# Mutating a nanobody against a nuclease

The target is a nuclease: MDEKQLEKKFREQVKKRGGLALKFVSPGFRGVPDRLVLTLGKIHFVELKAPGKKPSPIQLVAHQIFARFGFPVWIVDSPESLNTFLDQL

The starting nanobody, numbered sequentially along its chain: QVQLVESGGGLVQAGGSLRLSCAVSGRVSSGLSMGWFRQAPGKEREFVATINGITGKTLYADSVKGRFTISRDTAKNMVFLQMNSLKIEDTALYYCAVGAGLSVRLSRDEEDYLYWGQGTQVTVSS

Predicted structure:
Amino acid sequence: MDEKQLEKKFREQVKKRGGLALKFVSPGFRGVPDRLVLTLGKIHFVELKAPGKKPSPIQLVAHQIFARFGFPVWIVDSPESLNTFLDQL
Amino acid sequence: QVQLVESGGGLVQAGGSLRLSCAVSGRVSSGLSMGWFRQAPGKEREFVATINGITGKTLYADSVKGRFTISRDTAKNMVFLQMNSLKIEDTALYYCAVGAGLSVRLSRDEEDYLYWGQGTQVTVSS
Repeated sequence: MDEKQLEKKFREQVKKRGGLALKFVSPGFRGVPDRLVLTLGKIHFVELKAPGKKPSPIQLVAHQIFARFGFPVWIVDSPESLNTFLDQL
Repeated sequence: QVQLVESGGGLVQAGGSLRLSCAVSGRVSSGLSMGWFRQAPGKEREFVATINGITGKTLYADSVKGRFTISRDTAKNMVFLQMNSLKIEDTALYYCAVGAGLSVRLSRDEEDYLYWGQGTQVTVSS
């Protein structure tokens, strides 16, 4: 499964569970997670990666900043990690 | 505010056993990996073991595999390191660490760990 297929499945499966997956951008703050997922009363931050790929150094720094504010970032890079994330919704 | 406090270190004869504990306080997702690293005098800190908070899978450094066991108590927010058949070479300051993000992958890289304790000393004598 490539990254585009994983992205498509991610959006579809989040919607099936009553969530909303939005592309997340922050101009002027590099490395933010790819996606913001809304569920009732909750926000989840997700980094989508092709299988075998890791967050870049700039993304890792940003993810650590998010984690220190109490928002650890999900790494979704496989069907297994996708299903694990979806089970938390 | 997240704090990690290691305990259970001490002086032990070679061949003996110790059990290290790490209590994690503050708001930390149970899905984050927890690990142990160690640093001997004059050496760089090195990976010992990690347990993935999502899958429960474990990874060990080759030098400790078969002798050390990492485990966790999710309800008490604790992680443990059972150390058996201790060698003089295991003498080090042992650090507990908590991962930065939620992943199903196992990592031995220090950069993937955000929170660190102050360490507990393990000294193995002949």

All structures and binding outcomes described here are a model's predictions, not measurements.

Design 1. Isoleucine 54, in the nanobody's CDR2 loop, was mutated to histidine. The isoleucine had rested against the target's Trp74 and Thr84. This design scored far below the starting sequence, which remained the working design. The model could not place the mutant reliably, but a polar ring is plausibly a poor substitute for a branched hydrocarbon beside a tryptophan.

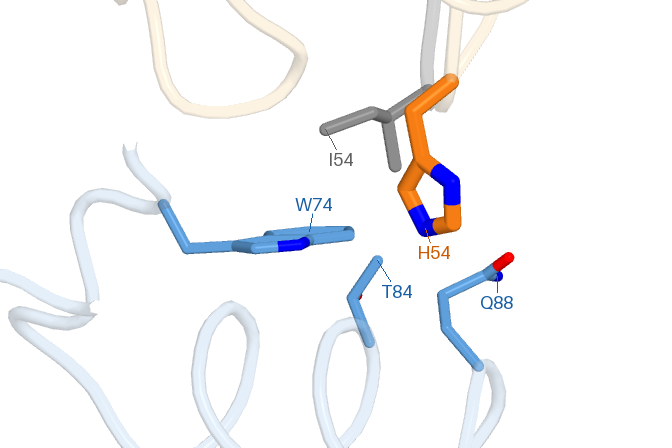
Isoleucine 54 to histidine, overlaid on the earlier pose near target Trp74, Thr84 and Gln88, with the old side chain gray, the new one orange and target residues blue. Here and below, any dashes link polar atoms that lie close in one sampled model; the text follows the consensus of the predictions, so the two can differ.

Design 2. Two mutations were made in CDR3: arginine 105 to leucine and tyrosine 115 to serine. The arginine had formed a salt bridge with target Asp77, while the tyrosine only grazed target Ala67 and Arg68. The calculation strongly disfavored the pair, and both were dropped. No dependable complex emerged. Leucine cannot make the salt bridge, which is an obvious suspect, though losing the tyrosine may also have mattered.

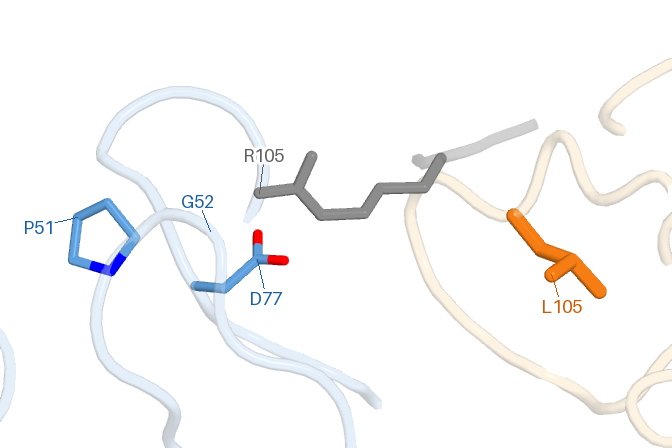
Arginine 105 to leucine, overlaid on the earlier pose near target Pro51, Gly52 and Asp77.

Design 3. In CDR1, leucine 32, which brushed the target's Pro72, became aspartate. The mutant was predicted to bind far more weakly and was set aside. Its position on the target was uncertain. So light a contact hardly explains the drop, but the leucine may also support the nanobody's own loops, a job ill suited to a charged group.

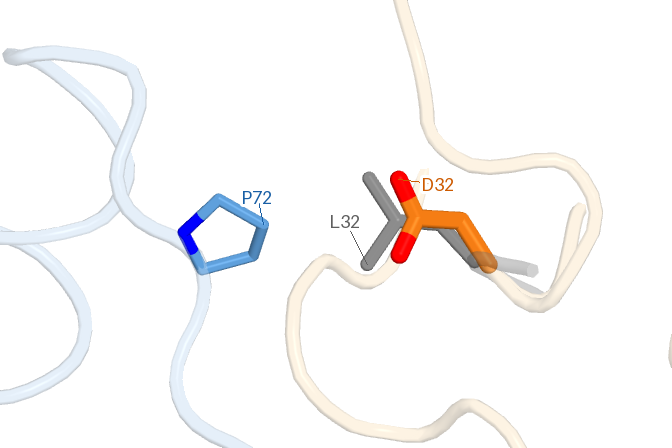
Leucine 32 to aspartate, overlaid on the earlier pose near target Pro72.

Design 4. This design combined leucine 102 to tryptophan with valine 104 to asparagine, both in CDR3. The leucine had lain against target Pro72 and Trp74, its backbone hydrogen bonded to that of target Val73 and Ile75. The valine had touched target Ser81 and Thr84. The result scored far below the working design and was discarded, with no trustworthy binding geometry. Tryptophan may have crowded the backbone pairing, or asparagine may have spoiled a nonpolar contact; the two effects cannot be separated.

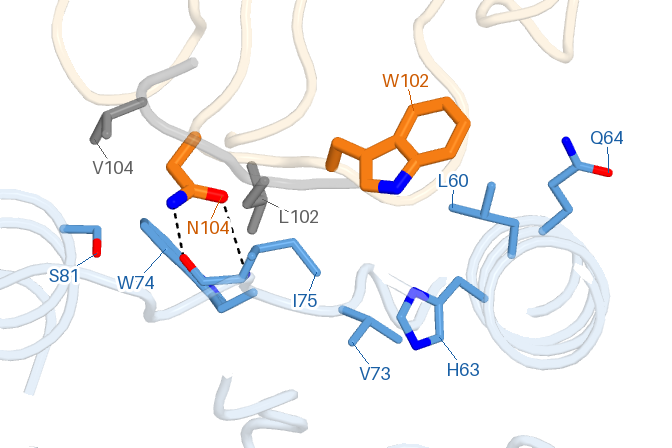
Leucine 102 to tryptophan and valine 104 to asparagine, with target Leu60, His63, Gln64, Val73, Trp74, Ile75 and Ser81.

Design 5. Leucine 114 in CDR3, which sat against Gln64, Ala67 and Arg68 on a target helix, was changed to methionine. Predicted binding weakened sharply, so the leucine stayed. The model found no convincing placement for the mutant. Both residues are hydrophobic, which suggests that leucine's compact, branched shape mattered here.

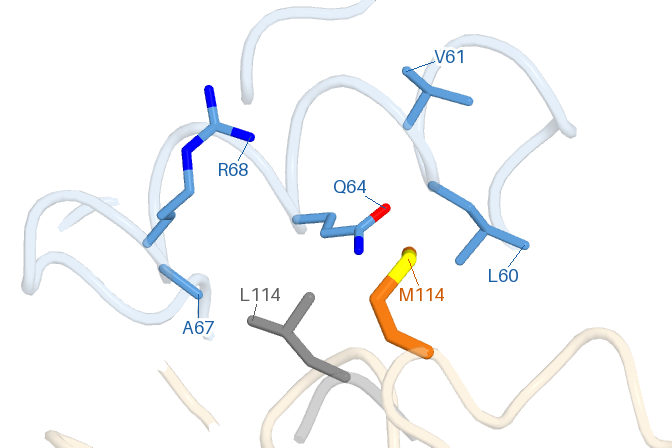
Leucine 114 to methionine, with target Leu60, Val61, Gln64, Ala67 and Arg68.

Design 6. Glycine 101 in CDR3 was mutated to tryptophan. The glycine had made only glancing contact with target Val73. The calculation favored the mutation, and this became the working design. Trp101 settled against the target's Pro55, Leu60, His63 and Ile75 and hydrogen bonded to His63, while the nanobody's Glu111 lost its contact with Leu60. The large ring probably filled a mostly nonpolar hollow that glycine had left empty.

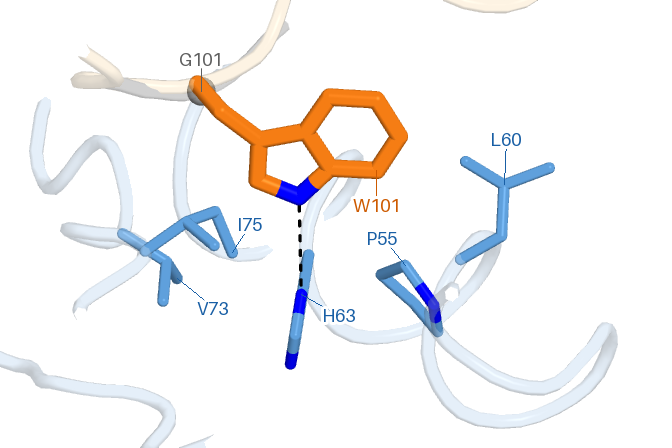
Glycine 101 to tryptophan, with target Pro55, Leu60, His63, Val73 and Ile75.

Design 7. Aspartate 112, a CDR3 residue with no consistent contact with the target, became threonine. This design scored above the working design and replaced it. Thr112 did not engage the target either, but the nanobody's Arg105 now nestled against its salt bridge partner, target Asp77. The benefit was presumably indirect, perhaps through a change in the loop's shape or charge.

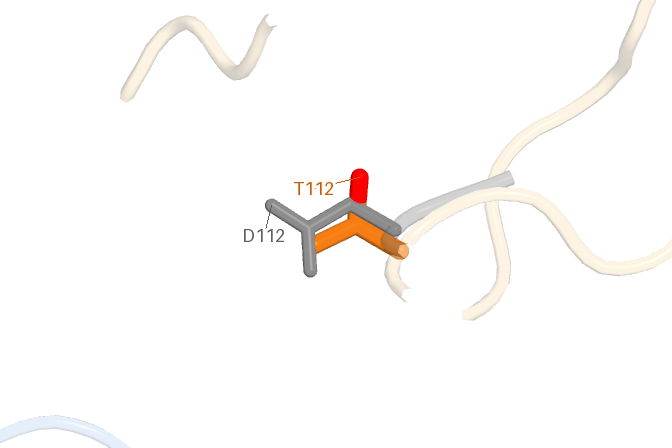
Aspartate 112 to threonine, with no target residue close enough to be drawn.

Design 8. Serine 29 to asparagine in CDR1 was paired with glutamate 111 to alanine in CDR3. The serine had skimmed target Pro72, and the glutamate had used its backbone to hydrogen bond with target Gln64. The double mutant was predicted to bind more tightly, and both mutations were carried forward. Asn29 made fuller contact with Pro72, whereas Ala111 only brushed target Leu60 and Gln64. Asparagine's extra reach, the removal of an unpaired charge, or both could have helped.

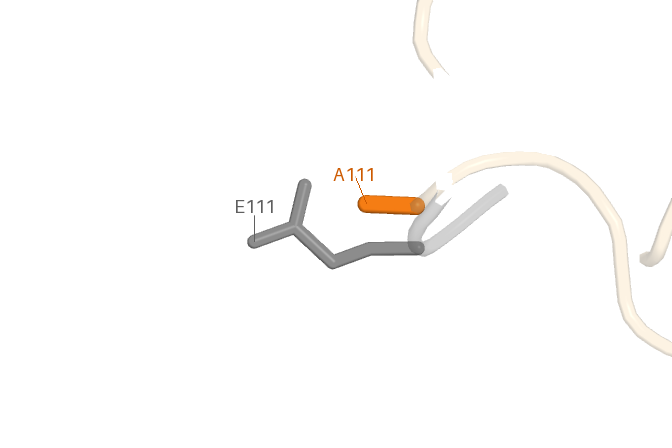
Glutamate 111 to alanine, with no target residue close enough to be drawn.

Design 9. Asparagine 29 was changed to glutamate, and leucine 114 to phenylalanine. The asparagine had leaned on target Pro72, and the leucine on target Gln64, Ala67 and Arg68. The pair scored far below the working design, and neither was kept. Glu29 still reached Pro72, but Phe114 held only Gln64 and Arg68. The nanobody's Leu32 and Trp101 also lost contacts they had by then made with target Pro72 and Val73, respectively. A poor fit at 114 would echo the methionine result, although the new charge at 29 could share the blame.

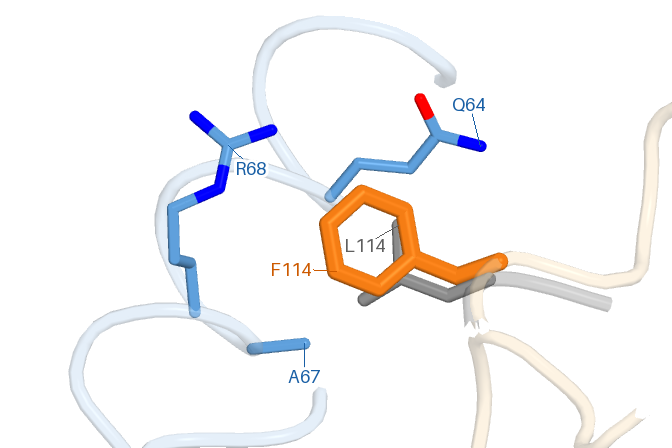
Leucine 114 to phenylalanine, with target Gln64, Ala67 and Arg68.

Design 10. Aspartate 109 in CDR3 was mutated to proline. It had formed a salt bridge with target Lys54 in the starting complex, but had no lasting contact in the working design. The mutation was heavily disfavored by the calculation and was dropped. No reliable complex was predicted. Proline restricts the backbone and lacks an amide hydrogen, so it may have distorted the loop that carried most of the interface.

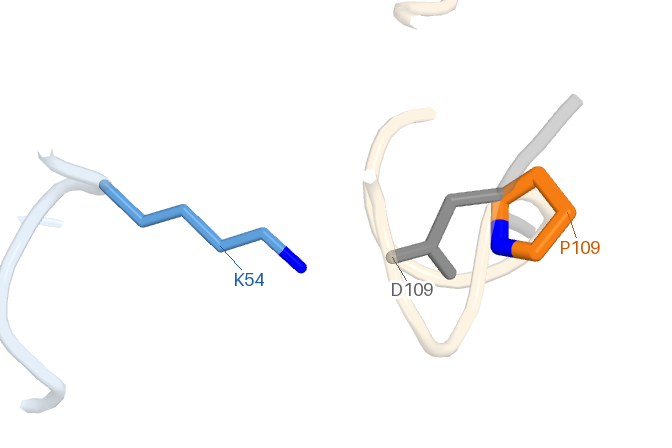
Aspartate 109 to proline, overlaid on the earlier pose near target Lys54.

Design 11. Alanine 100 to proline and leucine 102 to glutamate were made together in CDR3. The alanine had lightly touched target Gln64, Ala67, Pro72 and Val73. The leucine had covered target Pro72 and Trp74 while pairing its backbone with Val73 and Ile75. Much weaker binding was predicted, and the working design stood. The model could not settle on a placement. Proline could have bent the loop, and glutamate would have brought a charge to a nonpolar patch; either might have been enough.

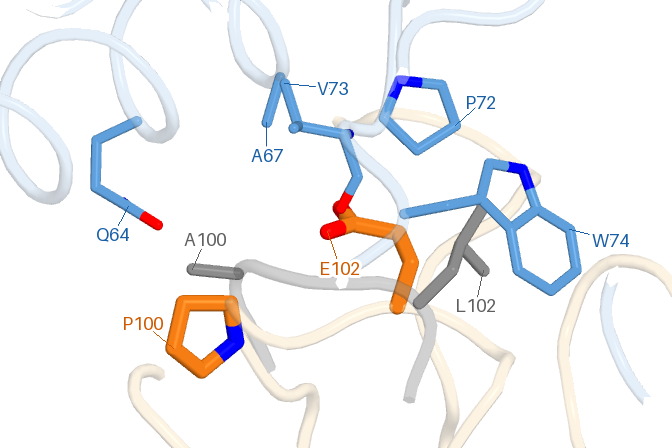
Leucine 102 to glutamate and alanine 100 to proline, with target Gln64, Ala67, Pro72, Val73 and Trp74.

Design 12. Leucine 32 in CDR1, by now resting firmly against target Pro72, was changed to tryptophan. The mutant scored far below the working design and was not retained. Its binding geometry was unresolved. Since aspartate had also fared badly here, the position seems to call for both nonpolar character and moderate size.

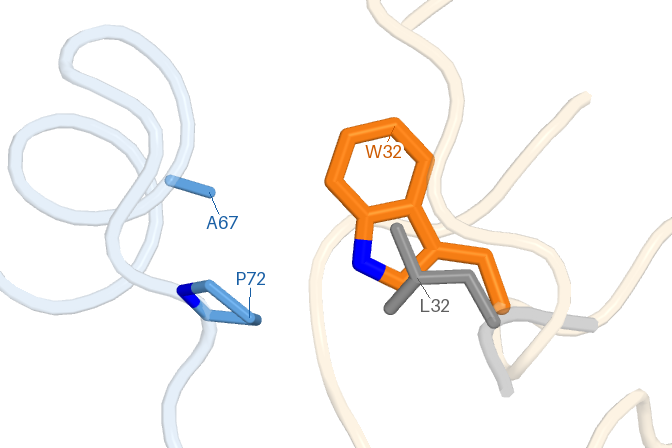
Leucine 32 to tryptophan, with target Ala67 and Pro72.

Design 13. Leucine 102, the CDR3 residue lying over target Pro72 and Trp74, was mutated to isoleucine. The calculation disfavored this design, so leucine was kept. Ile102 preserved both contacts and the backbone hydrogen bonds to target Val73 and Ile75. Elsewhere, the nanobody's Ile54 regained contact with target Thr84, and its Trp101 lost touch with Val73. These shifts give no clear explanation, but branching nearer the backbone may have made the fit less snug.

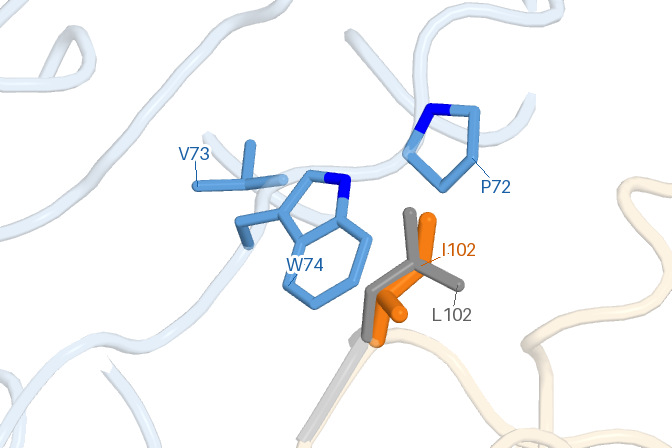
Leucine 102 to isoleucine, with target Pro72, Val73 and Trp74.

Design 14. Alanine 100 in CDR3 became threonine. The alanine had been only loosely in touch with target Gln64, Ala67, Pro72 and Val73. Tighter binding was predicted, and the mutant took over as the working design. Thr100 fitted against Leu60, His63 and Gln64 on the target helix and hydrogen bonded to Gln64, although the neighboring Trp101 gave up its contact with target Val73. With both a methyl and a hydroxyl group, threonine likely suited this partly polar surface.

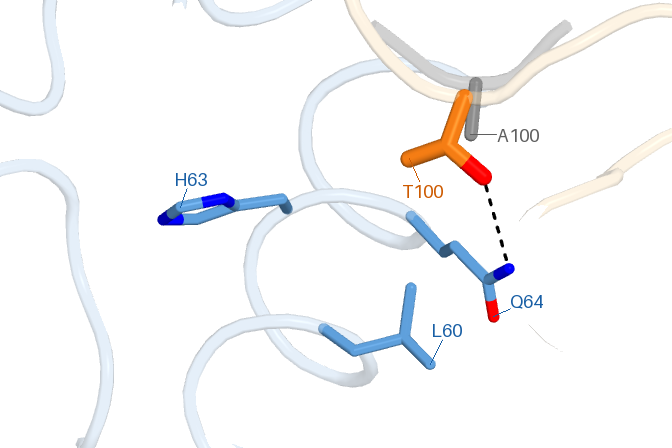
Alanine 100 to threonine, with target Leu60, His63 and Gln64.

Design 15. Glycine 31 in CDR1, which had no regular contact with the target, was changed to leucine. The design scored about level with the working design and was not adopted. Leu31 reached target Trp74 and Gln88, but the nanobody's Asn29 left target Pro72, and a salt bridge between its Lys57 and target Glu80 disappeared. The gains and losses may simply have canceled.

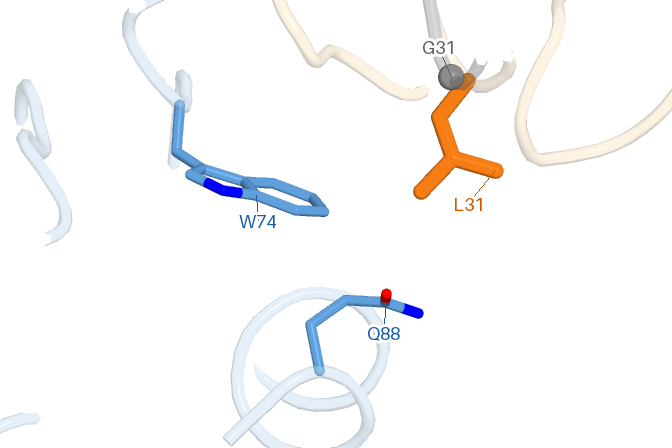
Glycine 31 to leucine, with target Trp74 and Gln88.

Design 16. Leucine 102 in CDR3, still against target Pro72 and Trp74, was mutated to phenylalanine. This design was predicted to bind more weakly and was dropped. Phe102 kept those contacts and the backbone pairing with target Val73 and Ile75, while the nanobody's Asn29 lost Pro72. That loss had also occurred in design 15 without a net cost, so the ring's bulk or flat shape may have been the real problem.

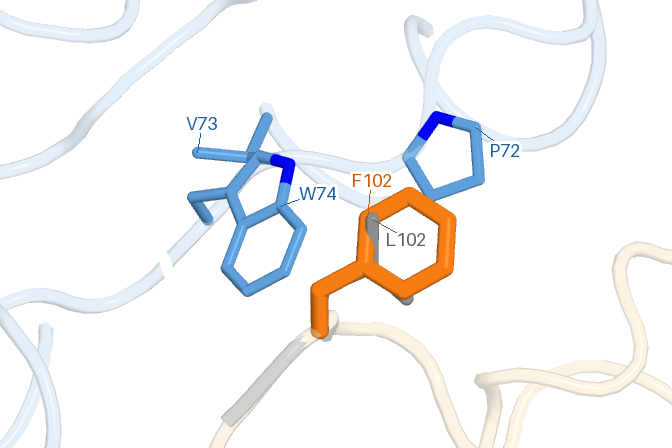
Leucine 102 to phenylalanine, with target Pro72, Val73 and Trp74.

Design 17. Valine 28, a CDR1 residue without a persistent target contact, became isoleucine. Predicted binding was essentially unchanged, and the valine stayed. Ile28 did not engage the target either, so the extra carbon probably had nothing to contribute.

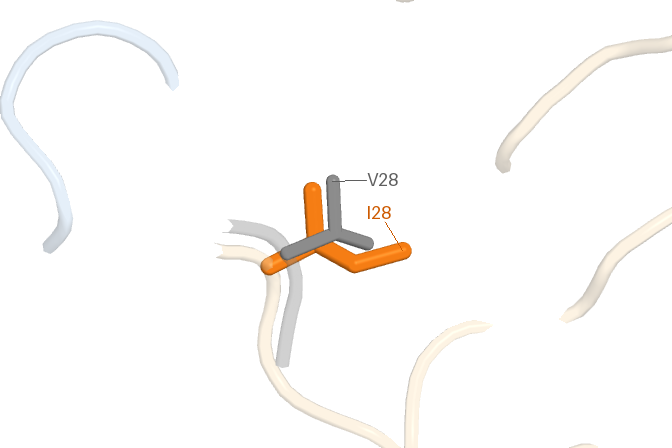
Valine 28 to isoleucine, with no target residue close enough to be drawn.

Design 18. Tyrosine 113 in CDR3, which just grazed target Gln64, was changed to arginine. The calculation strongly disfavored the mutant, and it was set aside. No credible placement was found. The tyrosine's slight contact does not account for this; its ring may instead have braced CDR3 against the body of the nanobody.

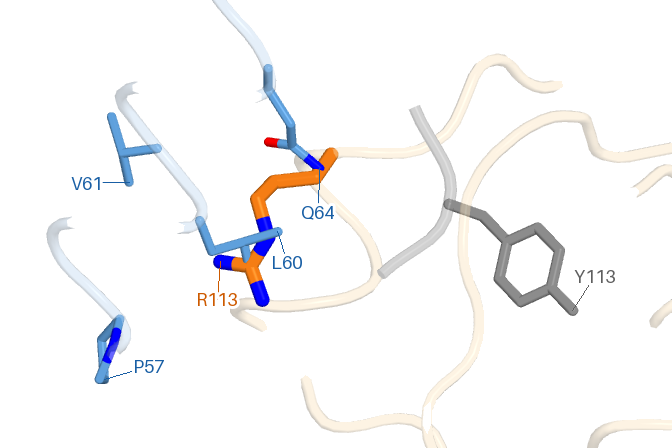
Tyrosine 113 to arginine, overlaid on the earlier pose near target Pro57, Leu60, Val61 and Gln64.

Design 19. Leucine 102 in CDR3 was mutated to threonine, replacing the side chain that spanned target Pro72 and Trp74. The design scored far below the working design and was not kept. Thr102 retained the backbone hydrogen bonds to target Val73 and Ile75 and still touched Trp74, but no longer reached Pro72. Backbone pairing alone was evidently not enough, and a small polar side chain probably left too much of the nonpolar patch uncovered.

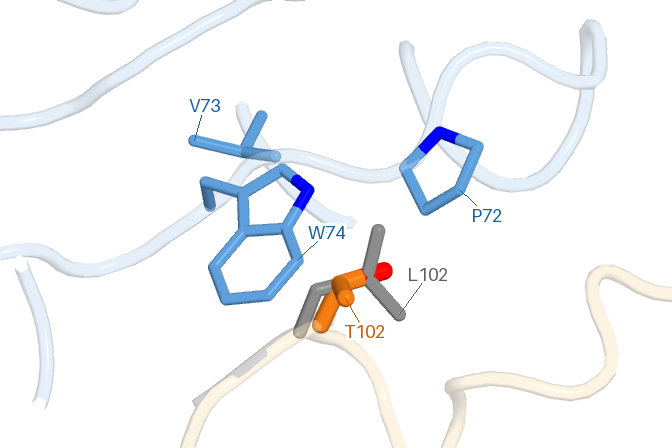
Leucine 102 to threonine, with target Pro72, Val73 and Trp74.

The best design overall was design 14, which scored far above the starting nanobody and had a confidently predicted interface. It carried serine 29 to asparagine, alanine 100 to threonine, glycine 101 to tryptophan, glutamate 111 to alanine and aspartate 112 to threonine.

Its sequence: QVQLVESGGGLVQAGGSLRLSCAVSGRVNSGLSMGWFRQAPGKEREFVATINGITGKTLYADSVKGRFTISRDTAKNMVFLQMNSLKIEDTALYYCAVGTWLSVRLSRDEATYLYWGQGTQVTVSS

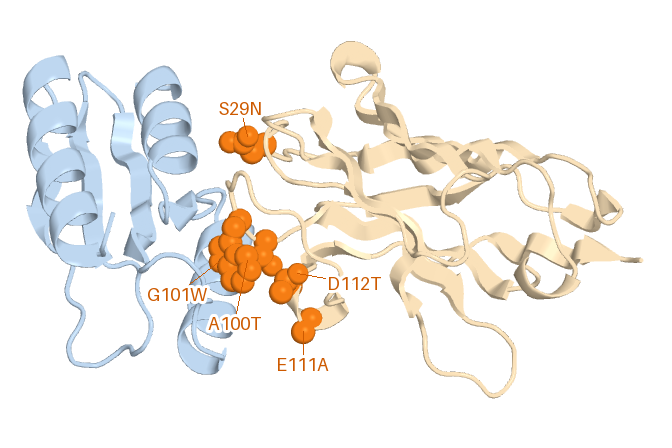
The whole final complex, with the target pale blue, the nanobody pale orange and the side chains that differ from the start as orange spheres.

Against this target, the predictions favor a CDR3 that pairs its backbone with Val73 and Ile75, along the edge of the target's strand. Nanobody position 102 makes that pairing and does best with leucine covering target Pro72 and Trp74. Isoleucine and phenylalanine scored below it, and threonine far below. Next door, the calculation favors tryptophan at 101 to fill the space among target Pro55, Leu60, His63 and Ile75, and threonine at 100 to hydrogen bond with target Gln64.

Around that center, the favored design sets medium-sized nonpolar side chains against the target's helices and strand: Leu114 against Gln64, Ala67 and Arg68, Ile54 against Trp74 and Thr84, and Val104 against Glu80, Ser81 and Thr84. The nanobody's Ser103 touches target Ile75, and its Asn29 touches Pro72. Positive charges meet the target's acids, Arg105 pairing with Asp77 and Lys57 with Glu80, although neither was tested alone. Position 111 bonds to target Gln64 through its backbone in the final model, so alanine suffices there, and threonine is favored over aspartate at 112.

The predictions argue against histidine at nanobody position 54, methionine at 114, aspartate or tryptophan at 32, proline at 109 and arginine at 113. Several of these replaced residues that had little contact with the target, so a light contact does not mean a position is free to change. The calculation favors filling empty space beside the backbone pairing while preserving the side chains that already fit and those that may hold the loops in shape.